Substitutions in a minibinder against a Tenacibaculum Rieske protein

The target was a Rieske domain-containing protein from Tenacibaculum.

Target sequence: MKKVIVILFAILLYNCTDTNDDNNCFLGVVLNETVNLSNPQFINIQVPGGHTIANIGGRNIIIIRNNTSSFKAFDLQCPERNCTTPMTFDGLKLICPCTNKEYNSLNGSPIDGEGCFALEYNVIQVSNSALQISR

Starting minibinder, 90 residues: SARRKRNFLANLRMFLAYKAEQQEIEPEQKVRAKRLRAELAAAGGSSSPEVQEKARELAKIEFMLEHMPEFLAQLDEYEQELRERLARMQ

Predicted starting complex, target first:
Amino acid sequence: MKKVIVILFAILLYNCTDTNDDNNCFLGVVLNETVNLSNPQFINIQVPGGHTIANIGGRNIIIIRNNTSSFKAFDLQCPERNCTTPMTFDGLKLICPCTNKEYNSLNGSPIDGEGCFALEYNVIQVSNSALQISR
Amino acid sequence: SARRKRNFLANLRMFLAYKAEQQEIEPEQKVRAKRLRAELAAAGGSSSPEVQEKARELAKIEFMLEHMPEFLAQLDEYEQELRERLARMQ
């Protein structure tokens, strides 16, 4: 009984903290692409903390290996969408060059403000040599 | 402002949790690599699909372990940067 109540409470907190629909400033972005990790352009994401930037499905996307078994992927378009220059990455933060706003590379949230998140794509490794990147 | 500092603190906490997770991976992977080496030695050079998969897994773990010290040091530097920025927030 007590453990069930604690689990239900934790699930509710998790669900509330994981949603960012109110902070999604990208309308109509759809993507479902497979990336070949054997391509030399992806050598830097073979190590933890490594990243690469590639055009995937017509979008500028950063892929970050964020641990030994997983990846993160973000669109490099500034979330406020008033900038034609892609965001830069400093190893921790995505930075819009037009506004100097910063977004963390763990979930895309703005670091010291409110508002738009960086657009995160779902990334699944489907084989030793293939990532599926989707939204 | 107080809201900006609160959001920054939330981001710092998220990073610290992430860093802690990465710090625990290295010793766990070292144990797994040691076990895989022992299992491959016991297999005596067999080329079965199971042995081949273990060999590929071991090679991947060893490659990542080679780079873990640099990665963990980078996370330490990022923590220091974030903490210095927090100290400048009033």
């Amino acid at each position: 009984m007590k453990k069930v109540i604690v689990i239900l409470f934790a699930i509710l907190l998790y669900n509330c903290t994981d949603t960012n629909d109110d902070n999604n400033c990208f309308l109509g972005v759809v993507l479902n692409e497979t990336v070949n990790l054997s391509n030399p352009q992806f050598i830097n994401i073979q190590v933890p903390g490594g990243h690469t930037i590639a055009n995937i499905g017509g979008r500028n996307i950063i892929i970050i290996r964020n641990n030994t078994s997983s990846f993160k992927a973000f669109d490099l378009q500034c979330p406020e969408r008033n900038c034609t220059t892609p965001m830069t990455f400093d190893g921790l933060k995505l930075i819009c060059p037009c506004t100097n706003k910063e977004y963390n590379s763990l979930n895309g949230s703005p670091i010291d403000g409110e508002g738009c998140f960086a657009l995160e794509y779902n990334v699944i490794q489907v084989s030793n040599s293939a990532l599926q990147i989707s939204r | 402002s107080a809201r900006r500092k609160r959001n920054f603190l939330a981001n710092l906490r998220m990073f610290l949790a992430y860093k802690a997770e990465q710090q625990e991976i290295e010793p766990e992977q070292k144990v797994r690599a040691k076990r895989l080496r022992a299992e491959l030695a016991a297999a005596g050079g067999s080329s079965s699909p199971e042995v081949q998969e273990k060999a590929r897994e071991l090679a991947k773990i060893e490659f990542m372990l080679e780079h873990m010290p640099e990665f963990l040091a980078q996370l330490d530097e990022y923590e220091q940067e974030l903490r210095e920025r927090l100290a400048r927030m009033q």

All structures and binding outcomes here were predicted by computation; none was measured experimentally.

1. Y18E+I25E was predicted to be neutral, and the starting design remained the running best. In binder helix 1, Y18 had lain against target N66 and L106 and hydrogen-bonded to the N66 backbone; E18 still met L106 and bonded to the N66 side chain instead. Binder E25 replaced the isoleucine's nonpolar contact with target T68 by a hydrogen bond. Either both substitutions were harmless, or one offset the other.

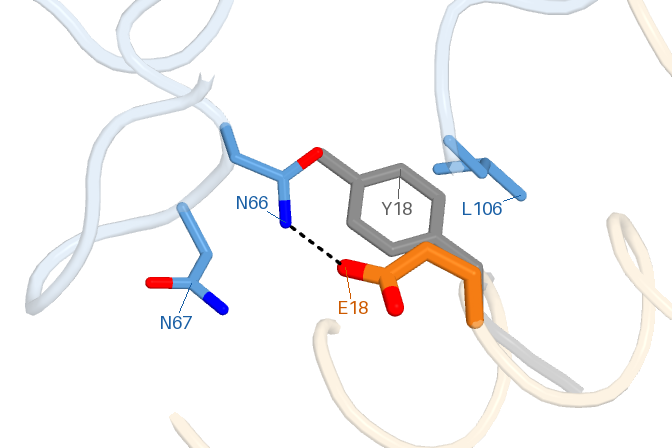
Binder Y18E beside target N66, N67 and L106, with the old side chain in gray, the new one in orange and target residues in blue. In every panel, a dashed line is a polar contact in that particular model; a bond that most other predictions lack is treated as absent in the text.

2. The calculation was largely indifferent to M14H+F63Y. Binder H14, in helix 1, rested against target L106 and N107 as methionine had, while Y63, in helix 2, preserved the phenylalanine's contacts with target Q46 and V47. Side chains of similar bulk apparently covered these surfaces about equally well.

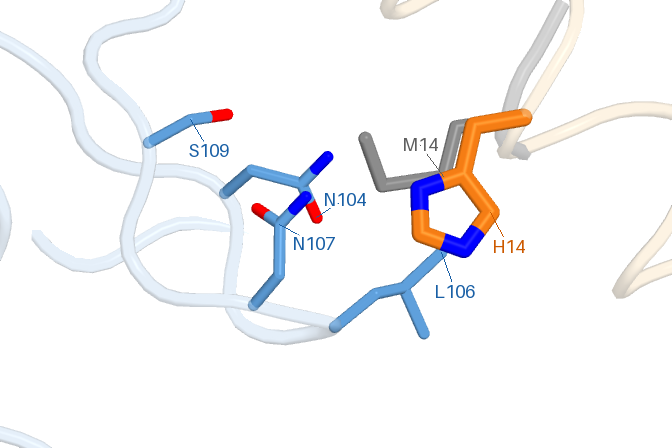
Binder M14H with target N104, L106, N107 and S109.

3. F8T+F63W was predicted to weaken binding greatly. In binder helix 1, F8 had covered target I111 and D112, which the small threonine only grazed, and nearby binder R4 lost its salt bridge to D112. Binder W63 retained target V47 but lost Q46. The cost could have come from a polar, β-branched residue in the helix, from the bulky indole, or from both.

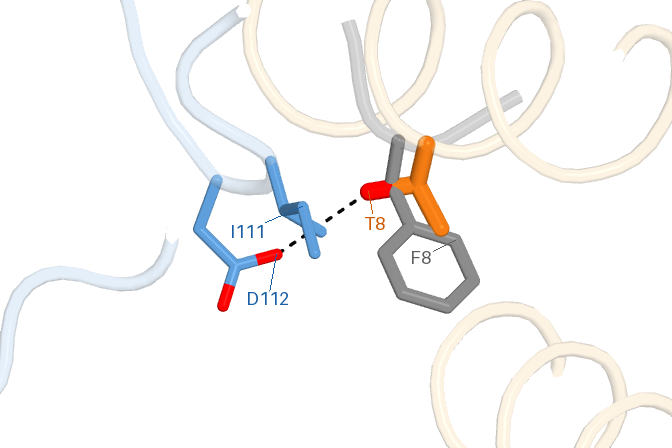
Binder F8T with target I111 and D112.

4. N11M+F63M left predicted binding about where it was. Binder N11, in helix 1, had hydrogen-bonded to target N104 and S109 and to the backbone of P110 and I111. Methionine gave up these bonds and lay against N104 and I111, perhaps compensating through burial. Binder M63 kept target Q46 and V47. The salt bridge from binder R4 and the contact from F8 to target D112 both disappeared, suggesting that neither was essential.

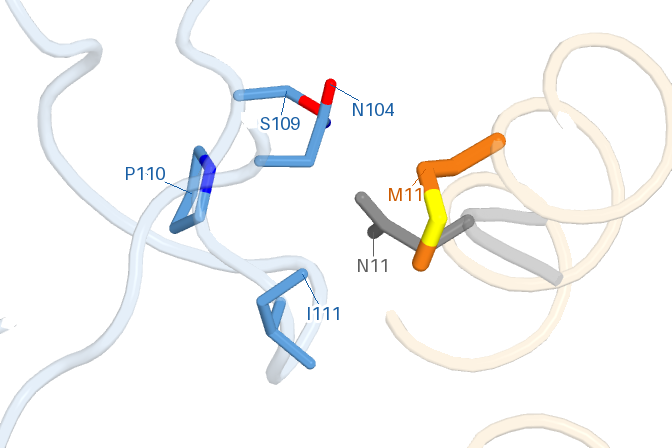
Binder N11M among target N104, S109, P110 and I111.

5. For N11E+Y78H, the predicted effect was neutral. Binder E11, a hydrogen-bond acceptor, kept the bonds to target N104 and S109 and the contact with I111, but not the backbone bonds. In helix 2, binder H78 still covered target G91 and L92, without the tyrosine's bond to the G91 backbone. Binder N7 also lost its bond to the backbone of target G113. These backbone bonds thus seemed dispensable here.

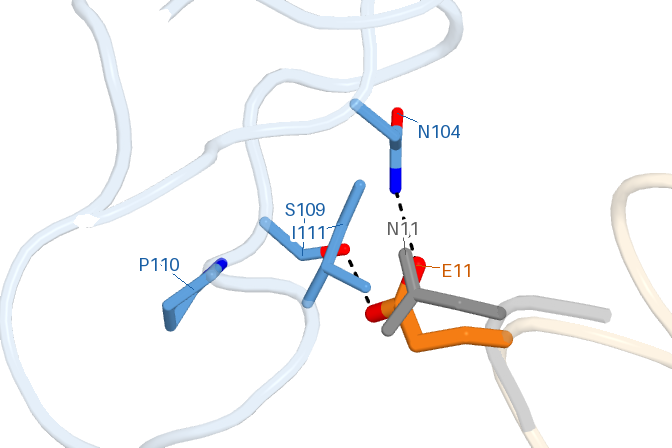
Binder N11E among target N104, S109, P110 and I111.

6. Y18E+V51T was strongly disfavored by the calculation. The candidate could not be placed reliably on the target, so no new contacts could be read. Binder V51, in helix 2, had made no consistent contact with the target, whereas Y18 had engaged target N66 and L106. Loss of the aromatic ring was a plausible cause, although T51 might also have disturbed the binder's fold.

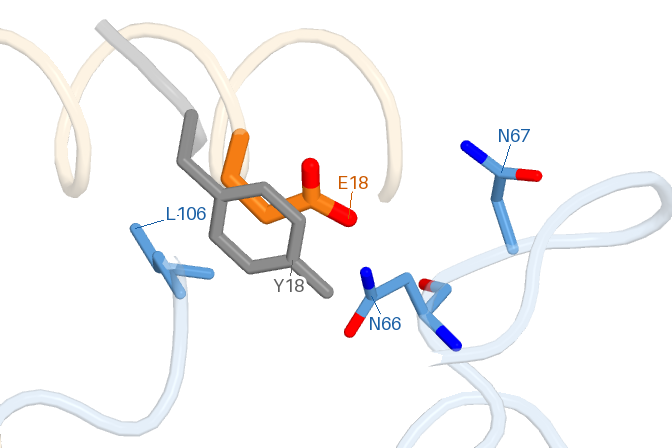
Binder Y18E with target N66, N67 and L106.

7. F15H+A73E was neither favored nor disfavored by the calculation. In binder helix 1, F15 had leaned on target L92, but the smaller, more polar histidine found no lasting partner. Position 73, in helix 2, stayed off the interface. Elsewhere, binder E21 gained a hydrogen bond to target N67, and binder Q22 to the backbone of target N66, which may have balanced the lost hydrophobic contact.

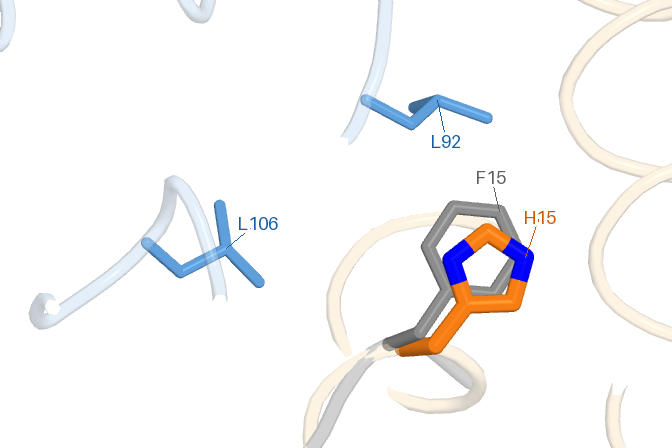
Binder F15H with target L92 and L106.

8. F8V+Y18E was predicted to be highly deleterious. Binder V8 reached target D112 but no longer I111, and E18 merely brushed target N66 and N67, leaving L106. Binder R4 lost its salt bridge to target D112, and M68, in helix 2, lost target P48. Such scattered losses suggested a shift in the binder's seating, attributable to neither substitution alone.

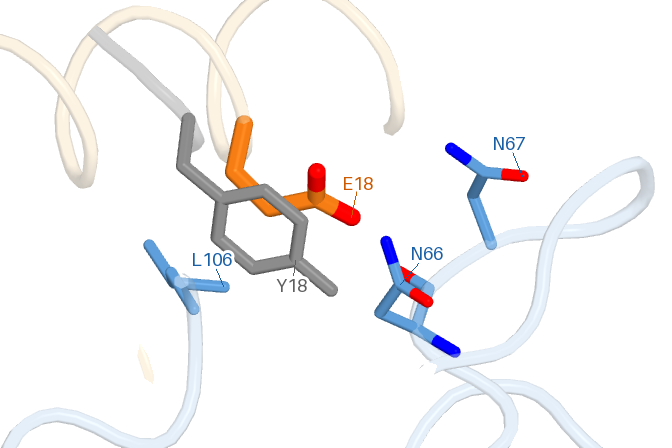
Binder Y18E near target N66, N67 and L106.

9. With Y18E+A73E, predicted binding weakened sharply. Binder E18 retained target L106 but lost N66, and E73 again had no regular target partner. Further along helix 1, binder F8 lost target D112, and N11 no longer lay against target I111. Because A73E had been tolerated in candidate 7, removal of the tyrosine was the likelier cause.

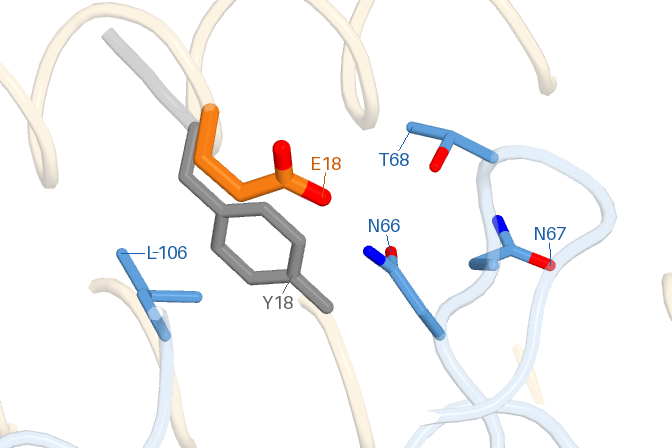
Binder Y18E with target N66, N67, T68 and L106.

10. R3K+L82Y made little difference to predicted binding. At the start of binder helix 1, lysine preserved the arginine's positive charge, along with its contact and salt bridge with target E114. Late in helix 2, binder Y82 rested on target L92 as leucine had, with no evident benefit from its ring.

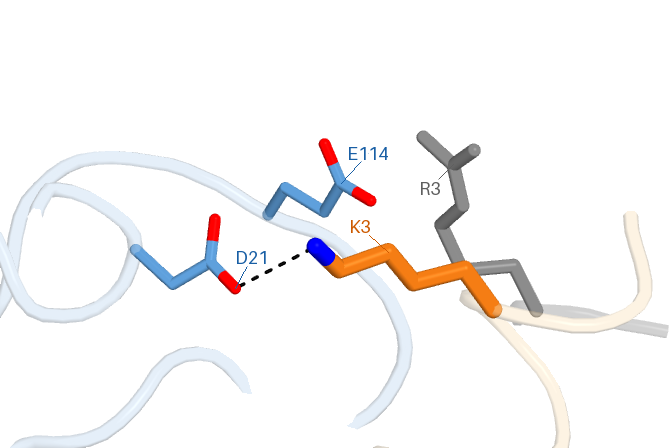
Binder R3K with target D21 and E114.

11. R4Y+M14I was predicted to be neutral. Binder Y4 stayed against target D112 but, being uncharged, could not form the salt bridge, and I14 kept target L106 while losing N107. Binder N7 and N11 lost their bonds to the backbone of target G113 and P110, respectively, and binder F8 lost target D112. The contacts did not explain why these losses cost so little.

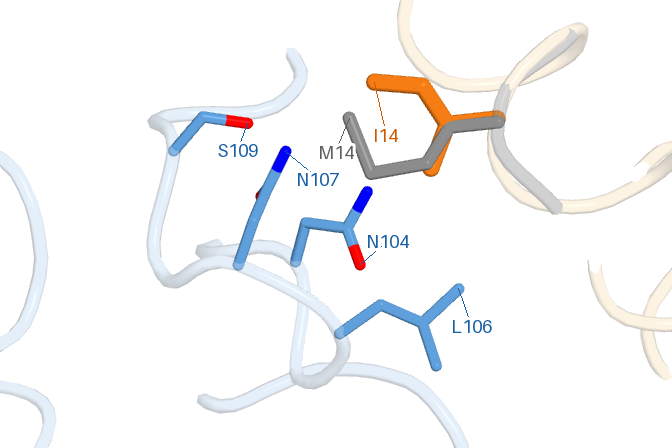
Binder M14I with target N104, L106, N107 and S109.

12. Y18E+Q74E was heavily disfavored by the calculation. Binder E18 again held target L106 without N66, while E74, in helix 2, only skimmed target L92, where glutamine had made no persistent contact. Binder F8 lost target D112, and N11 loosened its hold on target P110 and I111. New contacts from binder Q22 to target N66 and N67 apparently could not make up the difference.

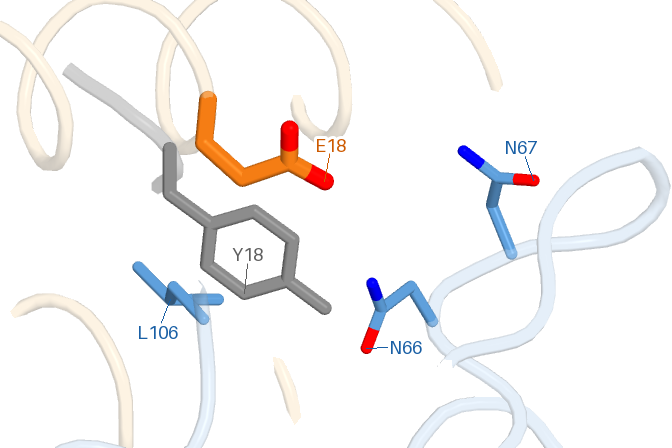
Binder Y18E alongside target N66, N67 and L106.

13. For Y18E+F63L, the calculation predicted much weaker binding. Binder E18 kept only target L106, and the smaller L63 kept target V47 but not Q46. Every candidate carrying Y18E had now fared far worse except the one that also carried I25E. This implicated loss of the tyrosine, and suggested that the bonds from E18 to target N66 and from E25 to target T68 had compensated in candidate 1.

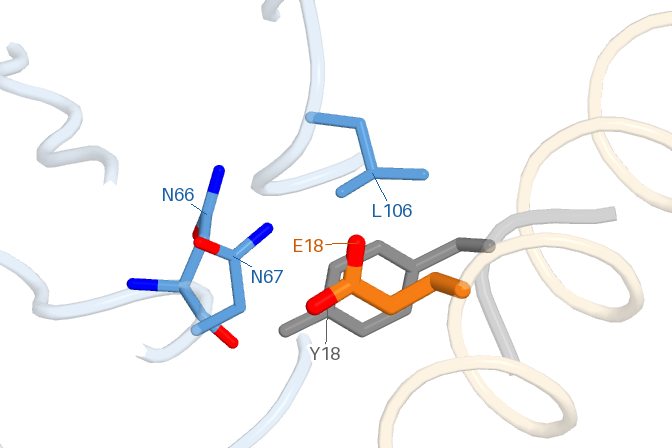
Binder Y18E with target N66, N67 and L106.

14. M14Q+F63I had no appreciable predicted effect, so the starting design was still the running best. Binder Q14 stayed against target L106, and its amide added hydrogen bonds to target N104 and N107. Binder I63 lost target Q46 and scarcely reached V47, while N11 lost its bond to the backbone of target P110. The polar gains may have offset the reduced packing.

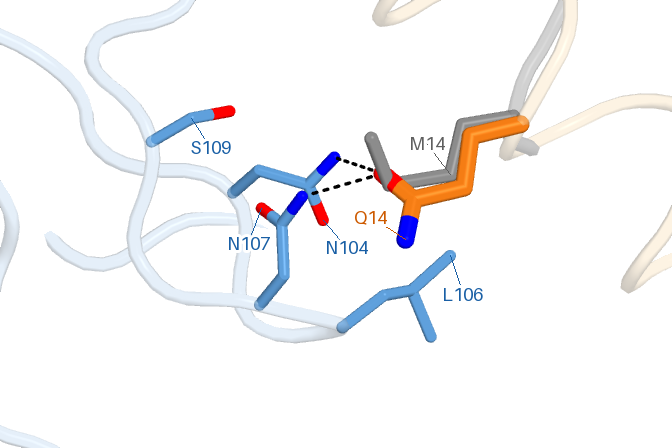
Binder M14Q with target N104, L106, N107 and S109.

15. I25Q+E26Y was predicted to strengthen binding, and this candidate became the running best. Where binder I25 had simply touched target T68, glutamine hydrogen-bonded to both its side chain and its backbone and also lay against target N67. An amide plausibly suited this polar loop better than a hydrocarbon did. Neighboring position 26 in helix 1 had no stable target contact before or after, although an indirect contribution from Y26 could not be excluded.

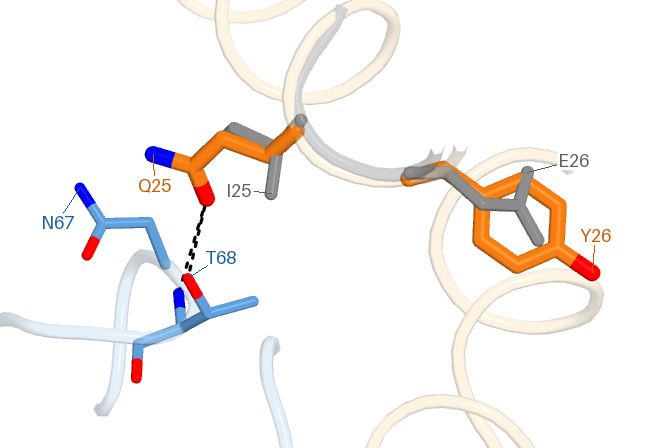
Binder I25Q+E26Y with target N67 and T68.

16. F8L+Q22N, added to the design carrying I25Q+E26Y, was predicted to be beneficial and was carried forward. In helix 1, binder N22 kept the glutamine's contact with target N67 and added a hydrogen bond to the N66 backbone. Binder L8 only grazed target I111 and D112, so close aromatic packing there appeared unnecessary. Binder E21 gained a bond to target N67, F63 reached target I43, and M68 reached target T68. Binder N11 lost its bond to target S109, while E81 no longer sat near the like-charged target D90. A closer fit along the N66–T68 loop may have explained the gain, but neither substitution was tested alone.

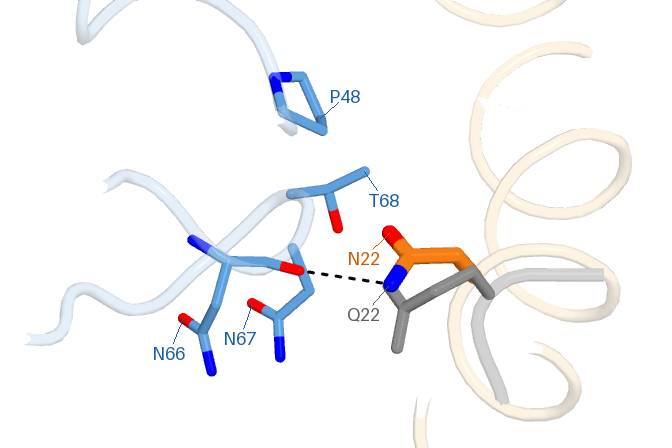
Binder Q22N with target P48, N66, N67 and T68.

The best design overall was candidate 16, which carried F8L+Q22N+I25Q+E26Y. Its interface was modelled with confidence, and it was predicted to bind far better than the starting design.

Final sequence: SARRKRNLLANLRMFLAYKAENQEQYPEQKVRAKRLRAELAAAGGSSSPEVQEKARELAKIEFMLEHMPEFLAQLDEYEQELRERLARMQ

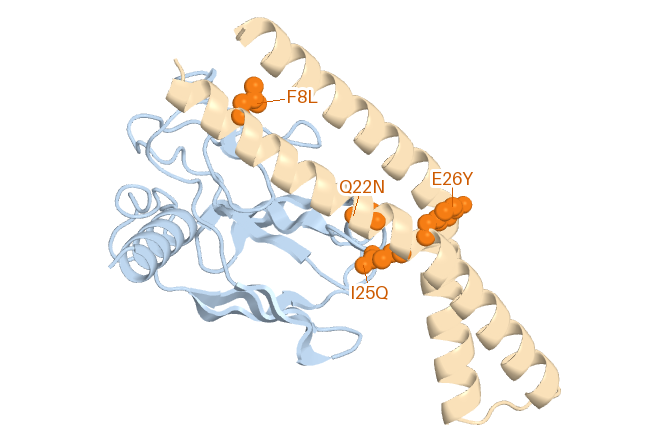
The whole final complex, with the target in pale blue, the binder in pale orange and the side chains that differ from the start as orange spheres.

Taken together, the predictions favored a binder that met the target's polar N66–T68 loop with hydrogen-bonding side chains, namely asparagine at binder position 22 and glutamine at 25, supported by E21. These substitutions were favored in the company of L8 and Y26, whose shares remained unresolved. The predictions also favored tyrosine at binder position 18, spanning target N66 and L106. In the final model, helix 2 supplied mostly hydrophobic and aromatic cover, with F63, M64, H67, M68 and F71 over target Q46–G49 and Y78 over target G91 and L92. Binder R3, R4 and R85 paired with the target's acidic E114, D112 and E102, and binder E81 with target K93.

The calculation tolerated, in the pairs tested, lysine at binder position 3, tyrosine at 4 or 82, methionine or glutamate at 11, histidine, isoleucine or glutamine at 14, histidine at 15 or 78, and tyrosine, methionine or isoleucine at 63. It argued most consistently against glutamate at 18, which was tolerated only alongside I25E. Threonine or valine at 8 and tryptophan or leucine at 63 also appeared only in strongly disfavored candidates, although the accompanying substitution could have been responsible in each case.